# Swapping residues in a nanobody against a Copia-like domain protein

The target was a retrotransposon Copia-like N-terminal domain-containing protein: MSPSDTLRPEEILTGPNNYEIWKVRISAKLRVEKVFGVVSGTDIKPAPSTLITSSDIREWQERDEKAHGIIQIRISDSLLMKTRNEPSSKELLHGVTLVCST

The starting nanobody, numbered sequentially along its chain, was: EVQLQASGGGLVQAGGSLRLSCAASRSISNAYEIGWYRQAPGKQRELVASIDFLGVTNYPDSVKGRFAISRDNAENTVYLQMNSLKPEDTAVYYCNTRLSSRRSFWGQGTQVTVSS

The predicted pose of the binder on its target:
Amino acid sequence: MSPSDTLRPEEILTGPNNYEIWKVRISAKLRVEKVFGVVSGTDIKPAPSTLITSSDIREWQERDEKAHGIIQIRISDSLLMKTRNEPSSKELLHGVTLVCST
Amino acid sequence: EVQLQASGGGLVQAGGSLRLSCAASRSISNAYEIGWYRQAPGKQRELVASIDFLGVTNYPDSVKGRFAISRDNAENTVYLQMNSLKPEDTAVYYCNTRLSSRRSFWGQGTQVTVSS
Repeated sequence: MSPSDTLRPEEILTGPNNYEIWKVRISAKLRVEKVFGVVSGTDIKPAPSTLITSSDIREWQERDEKAHGIIQIRISDSLLMKTRNEPSSKELLHGVTLVCST
Repeated sequence: EVQLQASGGGLVQAGGSLRLSCAASRSISNAYEIGWYRQAPGKQRELVASIDFLGVTNYPDSVKGRFAISRDNAENTVYLQMNSLKPEDTAVYYCNTRLSSRRSFWGQGTQVTVSS
């Protein structure tokens, strides 16, 4: 495995002590991957309607799944277990926020 | 469980202002989302303002620019500032706190009546 494919220990959220820098790093990664909007709430899940197709909903779901995975691989096993049932990337971020912020 | 006490409603003339308060029995500083809703007679309850744990606010077009949600974490209180009130804003106003993805609580309503 090459070093470029491996996350450094300081990139993994472990708790309150590294939450602030982790939040900056995770935000940057989500922007690079063009999925920050689903986490921040600016990219709103389309509701089924006369103008919204099932493809539009699936594309949103794919972006959310990508954001969700990006967050999950950057949190400790303890945090992962505590947040394993969060159904969306925004709710996952909220779950880690509850554990890690004051 | 969280108890919510909404207050500040009343009778006001069109063009006037009111400030609603929703006091929480415990900390709501990291609540997933906090919202104000209203229900007029014969109508469904509708969202009029929300603020989430990231500080992002949301307003429907019917109140955008006239209503503002804010919170005071030290007082465990959420406010709704309502300006330029219209008779169609007449409703019972409720606050809701969503503490996590699966747990939410409603306050008692407070009546707002806007006379023309």

All structures and binding effects here were computed, not measured.

What Y32R+L54S did, basically, was sharply reduce predicted binding. In the starting nanobody, Y32 in CDR1 lay against the target's K90, E91 and H94, with a backbone hydrogen bond to H94, while L54 in CDR2 touched the target's L93. The new design could not be placed reliably on the target. Giving up an aromatic ring and a greasy side chain together may have removed too much packing, and the starting nanobody remained the parent sequence.

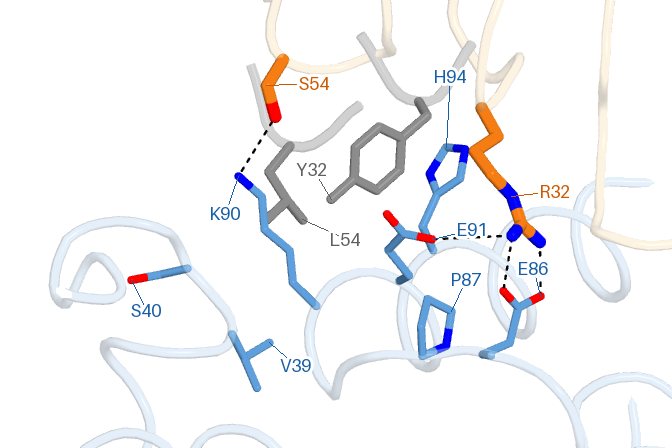
Y32R+L54S near target K90, E91 and H94, with old side chains gray, new ones orange and target residues blue. Here and below, any dashes link polar atoms that lie close in one sampled model; the text follows the consensus of the predictions, so the two can differ.

The next design, N30S+L99H, was classed as reducing predicted affinity. N30 in CDR1 had made a backbone hydrogen bond to the target's H94, which L99 in CDR3 only grazed. A backbone bond need not depend on the side chain, and with no dependable structure for the variant, the contacts left this loss unexplained.

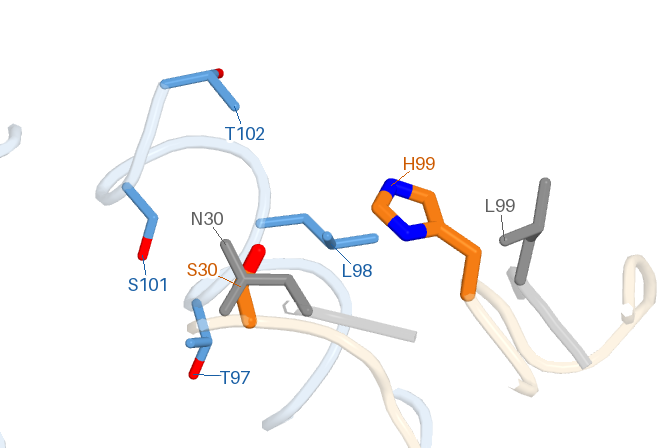
N30S+L99H with target T97, L98, S101 and T102.

As for D52N+R98K, the binder ended up binding better in the prediction, and this became the parent sequence. D52 in CDR2 had formed a salt bridge with the target's K90, whereas N52 hydrogen-bonded to the backbone of the target's S40. A neutral amide may suit this spot because it can donate a hydrogen bond and costs less to bury than a charge. Position 98 in CDR3 had no lasting contact before or after, though an indirect contribution was possible.

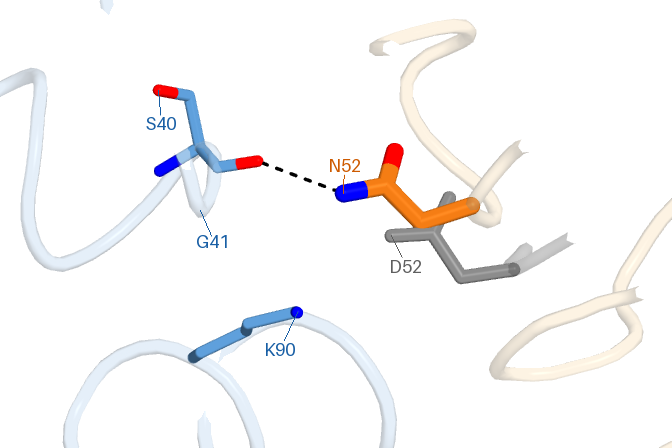
D52N with target S40, G41 and K90.

For the N30F+N52S design, predicted affinity fell relative to the parent sequence. F30 kept the backbone bond to the target's H94 and leaned on the target's T97 and S101, but lacked the hydrogen bond N30 had made to that serine. S52 merely brushed the target's S40, perhaps being too short to bond as asparagine had. The added packing apparently did not make up for the lost polar contacts.

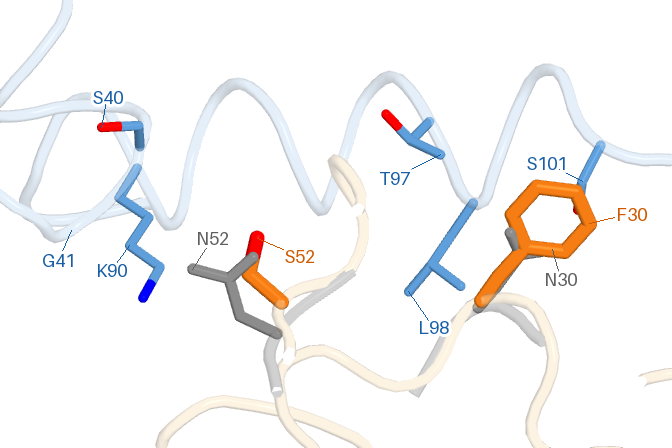
N30F+N52S with target S40, K90, T97 and S101.

In the Y32A+N52H design, predicted recognition of the target was much poorer. Alanine removed the ring that had covered the target's K90, E91 and H94, and histidine put a bulkier group where N52 had bonded to the target's S40. No convincing bound arrangement emerged, and either swap could have been responsible.

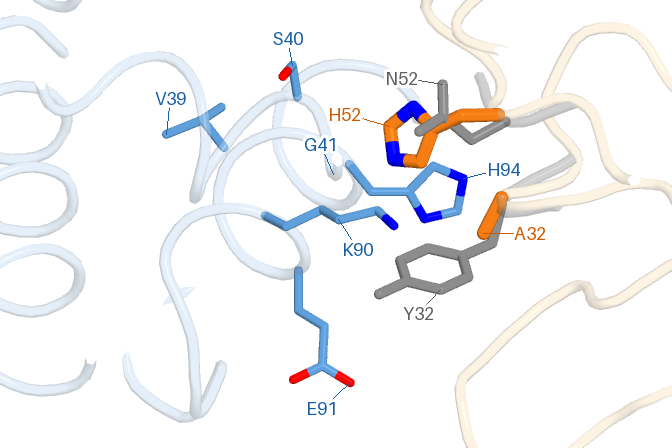
Y32A+N52H laid onto the earlier design's pose, with target S40, K90, E91 and H94.

What Y32T+F53Y did was cut predicted binding steeply. F53 in CDR2 had rested on the target's K90, L93 and H94, along the same helix as the binder's Y32. Threonine offers far less surface than tyrosine, and the new hydroxyl at 53 may have been unwelcome near a leucine, but the variant's placement was too uncertain to check either idea.

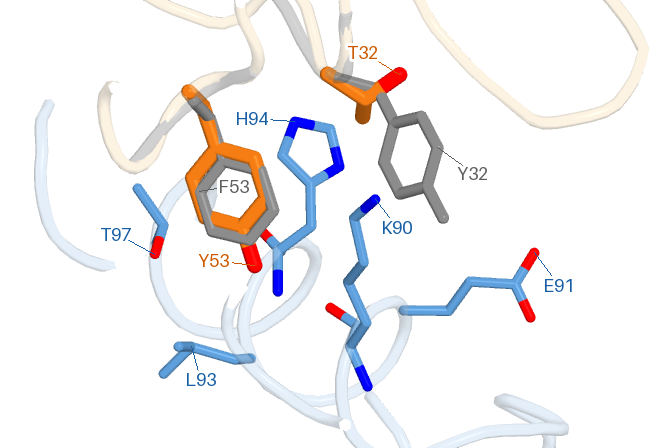
Y32T+F53Y laid onto the earlier design's pose, with target K90, E91, L93, H94 and T97.

G55D+L99P came out as affinity-enhancing in the prediction, and both swaps joined the parent sequence. The contacts did not explain the gain: position 55 in CDR2 had no persistent partner as glycine or aspartate, and proline at 99 skimmed the target's H94 just as leucine had. Proline restricts the backbone, so a steadier CDR3 was one possibility.

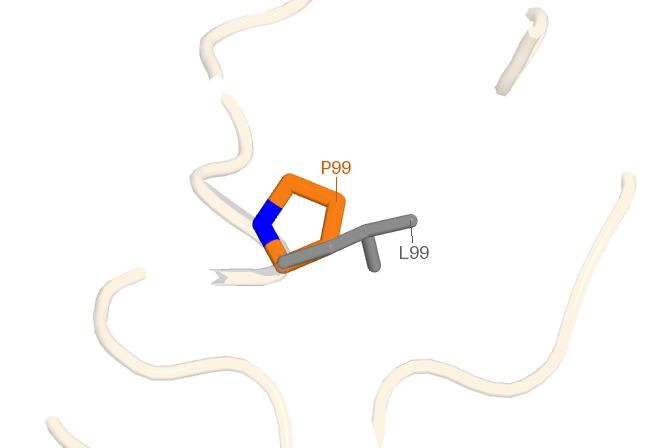
L99P, with no target residue close enough to be drawn.

As for Y32E+F53Y, the binder was predicted to end up binding far worse. The original rings had together covered the target's K90, E91, L93, H94 and T97, and the variant found no trustworthy position. Glutamate could in principle pair with the target's K90, but it would also sit near the like-charged E91 and could not supply a flat aromatic face.

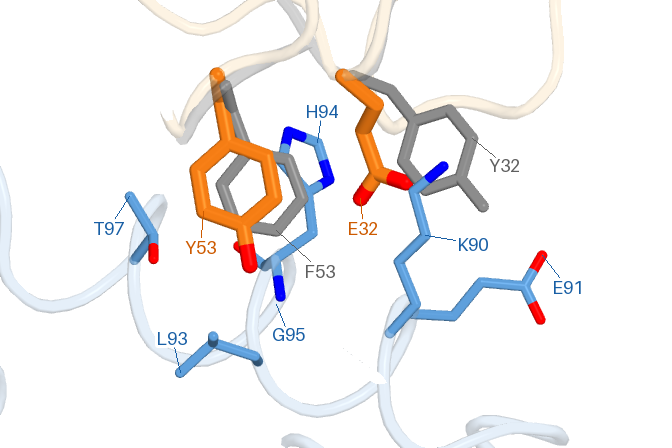
Y32E+F53Y laid onto the earlier design's pose, with target K90, E91, L93 and H94.

For V56Y+P99T, computed affinity dropped below that of the parent sequence. V56 in CDR2 had only just reached the target's S40 and T42. Tyrosine pressed against both, reached the target's F36 and hydrogen-bonded to its R31, while the binder's L54 shifted from target S40 to V39. T99, like proline, hardly met the target's H94. The extra contacts may have been outweighed by the shift at 54 or the loss of proline's stiffness.

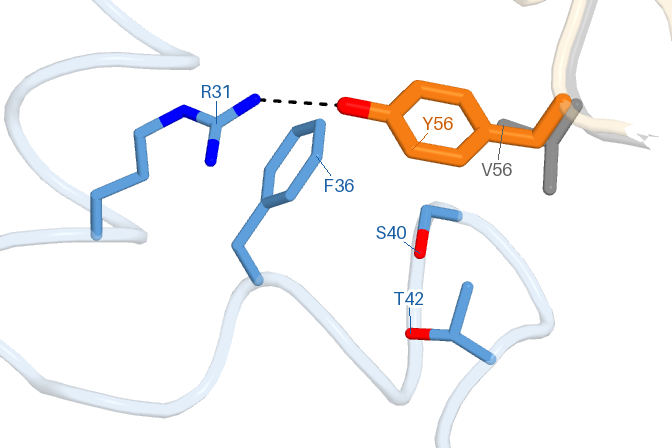
V56Y with target R31, F36, S40 and T42.

In the E33W+L54I design, modelled recognition of the target was far poorer. Position 33 in CDR1 made no sustained contact either way. L54 had touched the target's S40 and L93, but isoleucine kept only S40. Branching closer to the backbone may have cost it that hydrophobic contact, although the large tryptophan could also have disturbed the neighboring loops.

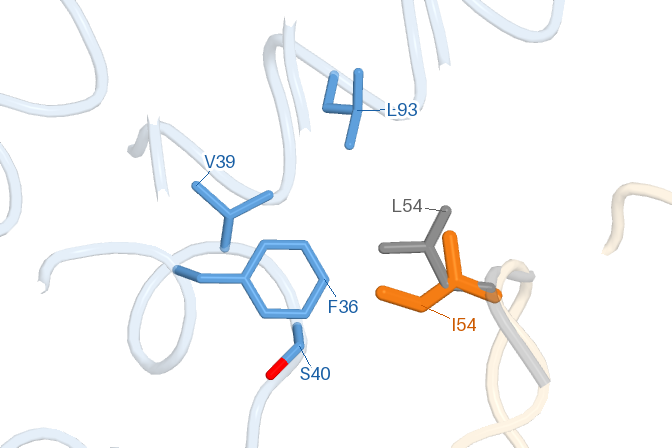
L54I with target F36, V39, S40 and L93.

What F53T+L54I+S101N did, basically, was weaken predicted binding severely. The binder's F53 and L54 had both met the target's L93, with F53 also spanning K90, H94 and T97. In CDR3, the binder's S101 had touched and hydrogen-bonded to the target's E91. The new contacts could not be assigned with confidence, but replacing a ring with a small polar residue plausibly thinned the hydrophobic center of the interface.

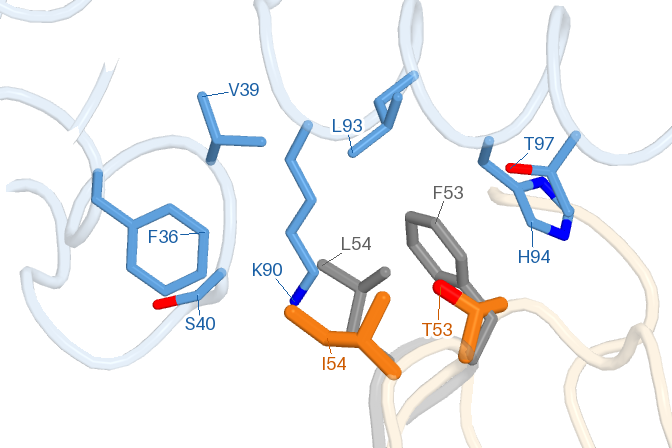
F53T and L54I laid onto the earlier design's pose, with target S40, K90, L93 and H94.

P99L+S100T+S101A was classed as roughly neutral for predicted affinity, and the parent sequence was kept. CDR3 positions 99 and 100 stayed at the fringe of the target's H94. A101 still touched the target's E91 but lost the hydrogen bond, while the binder's R102 gained a salt bridge to E91, which may have compensated. Proline at 99 appeared dispensable, at least in this combination.

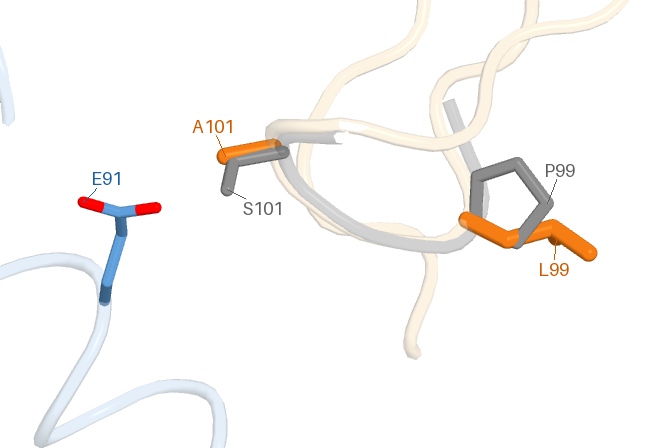
S101A and P99L with target E91.

As for N30R+Y32F+F53Y, the binder ended up much worse off in predicted binding. N30 and Y32 had both made backbone bonds to the target's H94, which the binder's F53 also touched, and the variant had no reliable fit. Both 32 and 53 were still aromatic, so the placement of a hydroxyl may matter, or the long, charged arginine may have done the damage.

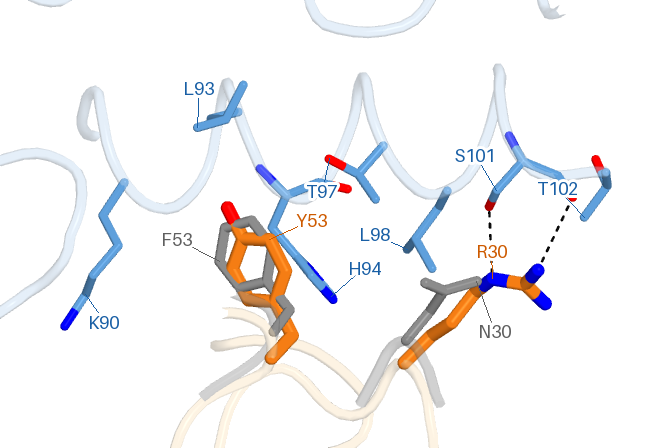
N30R and F53Y with target L93, H94, T97 and L98.

For the V56T+N58L+S100T design, predicted affinity rose, and it became the parent sequence. Threonine is about the size of valine but carries a hydroxyl, and T56 turned a glancing contact into packing and a hydrogen bond with the backbone of the target's S40. Also in CDR2, L58 settled against the target's hydrophobic I44, which asparagine had scarcely reached, and L54 picked up the target's V39. T100 only skirted the target's H94 and L98, so the CDR2 swaps seemed the likelier contributors, though neither was tested alone.

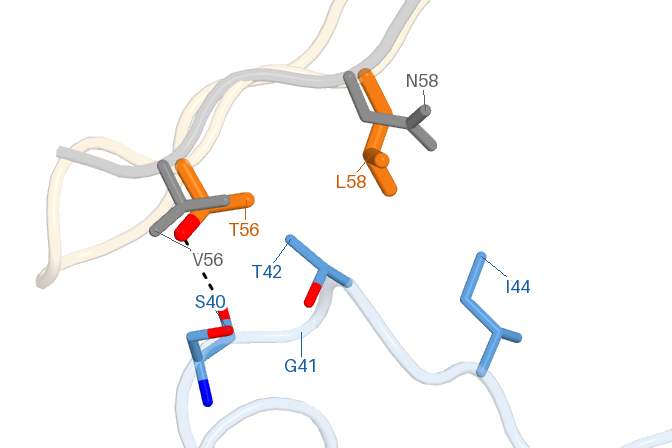
V56T and N58L with target S40, G41, T42 and I44.

In the Y32H+L54Y design, recognition of the target was predicted to be much poorer. L54 had nestled among the target's V39, S40 and L93, a space that may be too tight for tyrosine. Histidine offered a smaller, more polar ring where Y32 had met the target's K90, E91 and H94. The complex was too uncertain to separate these effects.

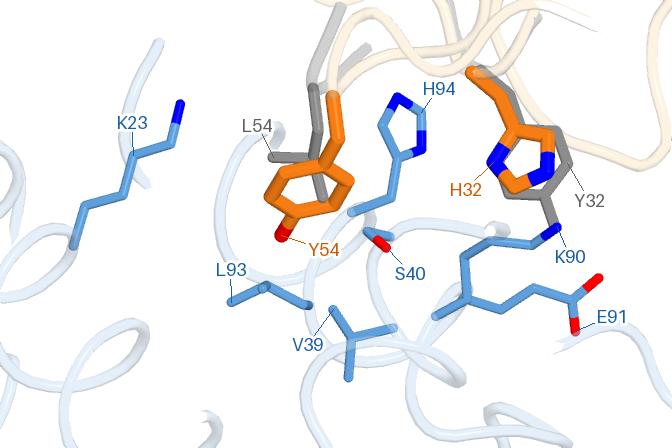
Y32H+L54Y with target V39, S40, K90, E91, L93 and H94.

What A31S+Y32H did was greatly reduce predicted binding. Position 31 in CDR1 stayed in only faint contact with the target's H94. H32 kept the backbone bond and still lay against the target's K90 and H94, but no longer met E91. That suggested the full reach of tyrosine mattered, although a cost from the serine could not be excluded.

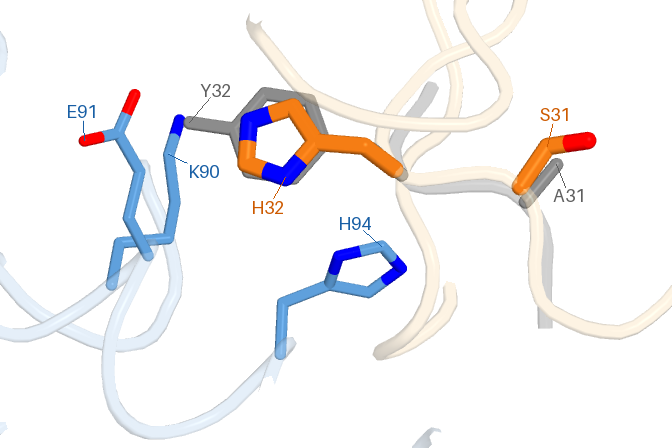
A31S+Y32H with target K90, E91 and H94.

F53Q+R102K was classed as strongly affinity-reducing in the prediction. F53 had covered the target's K90, L93 and H94, whereas glutamine retained only H94. R102 in CDR3 had formed a salt bridge with the target's E86, and lysine, despite its matching charge, held no stable contact. Both the broad nonpolar ring and arginine's longer, forked side chain may have been missed.

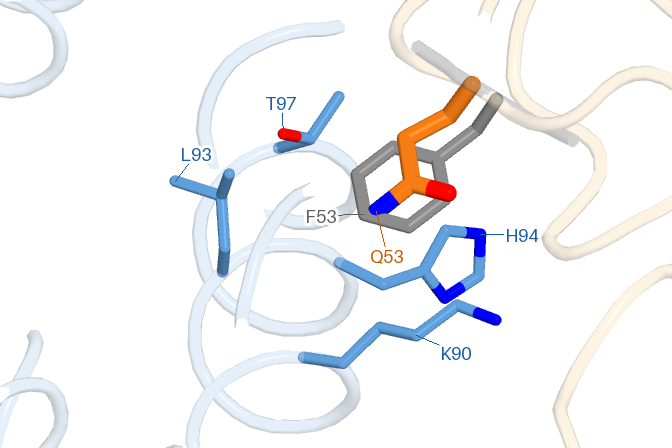
F53Q with target K90, L93, H94 and T97.

The best design overall carried D52N+G55D+V56T+N58L+R98K+L99P+S100T. It had a confidently modelled interface and was predicted to bind far better than the starting nanobody: EVQLQASGGGLVQAGGSLRLSCAASRSISNAYEIGWYRQAPGKQRELVASINFLDTTLYPDSVKGRFAISRDNAENTVYLQMNSLKPEDTAVYYCNTKPTSRRSFWGQGTQVTVSS

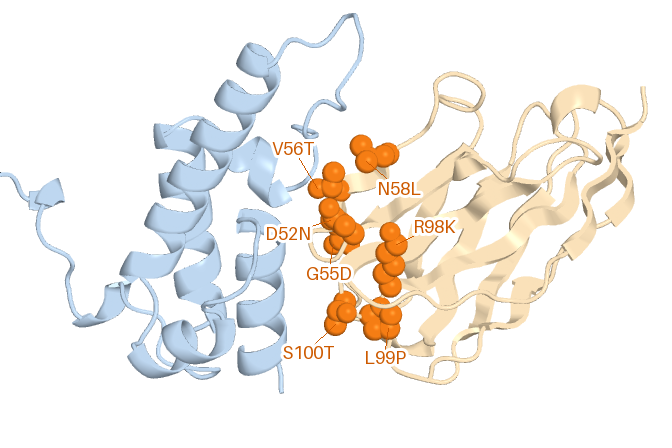
The whole final complex, with the target pale blue, the binder pale orange and side chains that differ from the start as orange spheres.

Against this target, the predictions favored a binder with tyrosine at 32, phenylalanine at 53 and leucine at 54, covering the target helix at K90, E91, L93 and H94, with backbone bonds from binder positions 30 and 32 to H94. Beside that core, they favored compact, neutral hydrogen-bonding residues, N52 and T56, for the backbone of the target's S40, and a hydrophobic L58 for its I44. In CDR3, S101 and R102 met the target's acidic E91 and E86, with alanine at 101 tolerated in one combination.

Swaps always came in groups, so these preferences were inferences. The clearest thing to avoid was altering binder positions 32, 53 or 54: every design that did so was predicted to bind far worse, even with close chemical relatives. Designs that added large rings at 30, 33 or 56 also lost ground. The predictions favored leaving the aromatic and leucine core intact and fitting modestly sized side chains to the polar and greasy spots around it.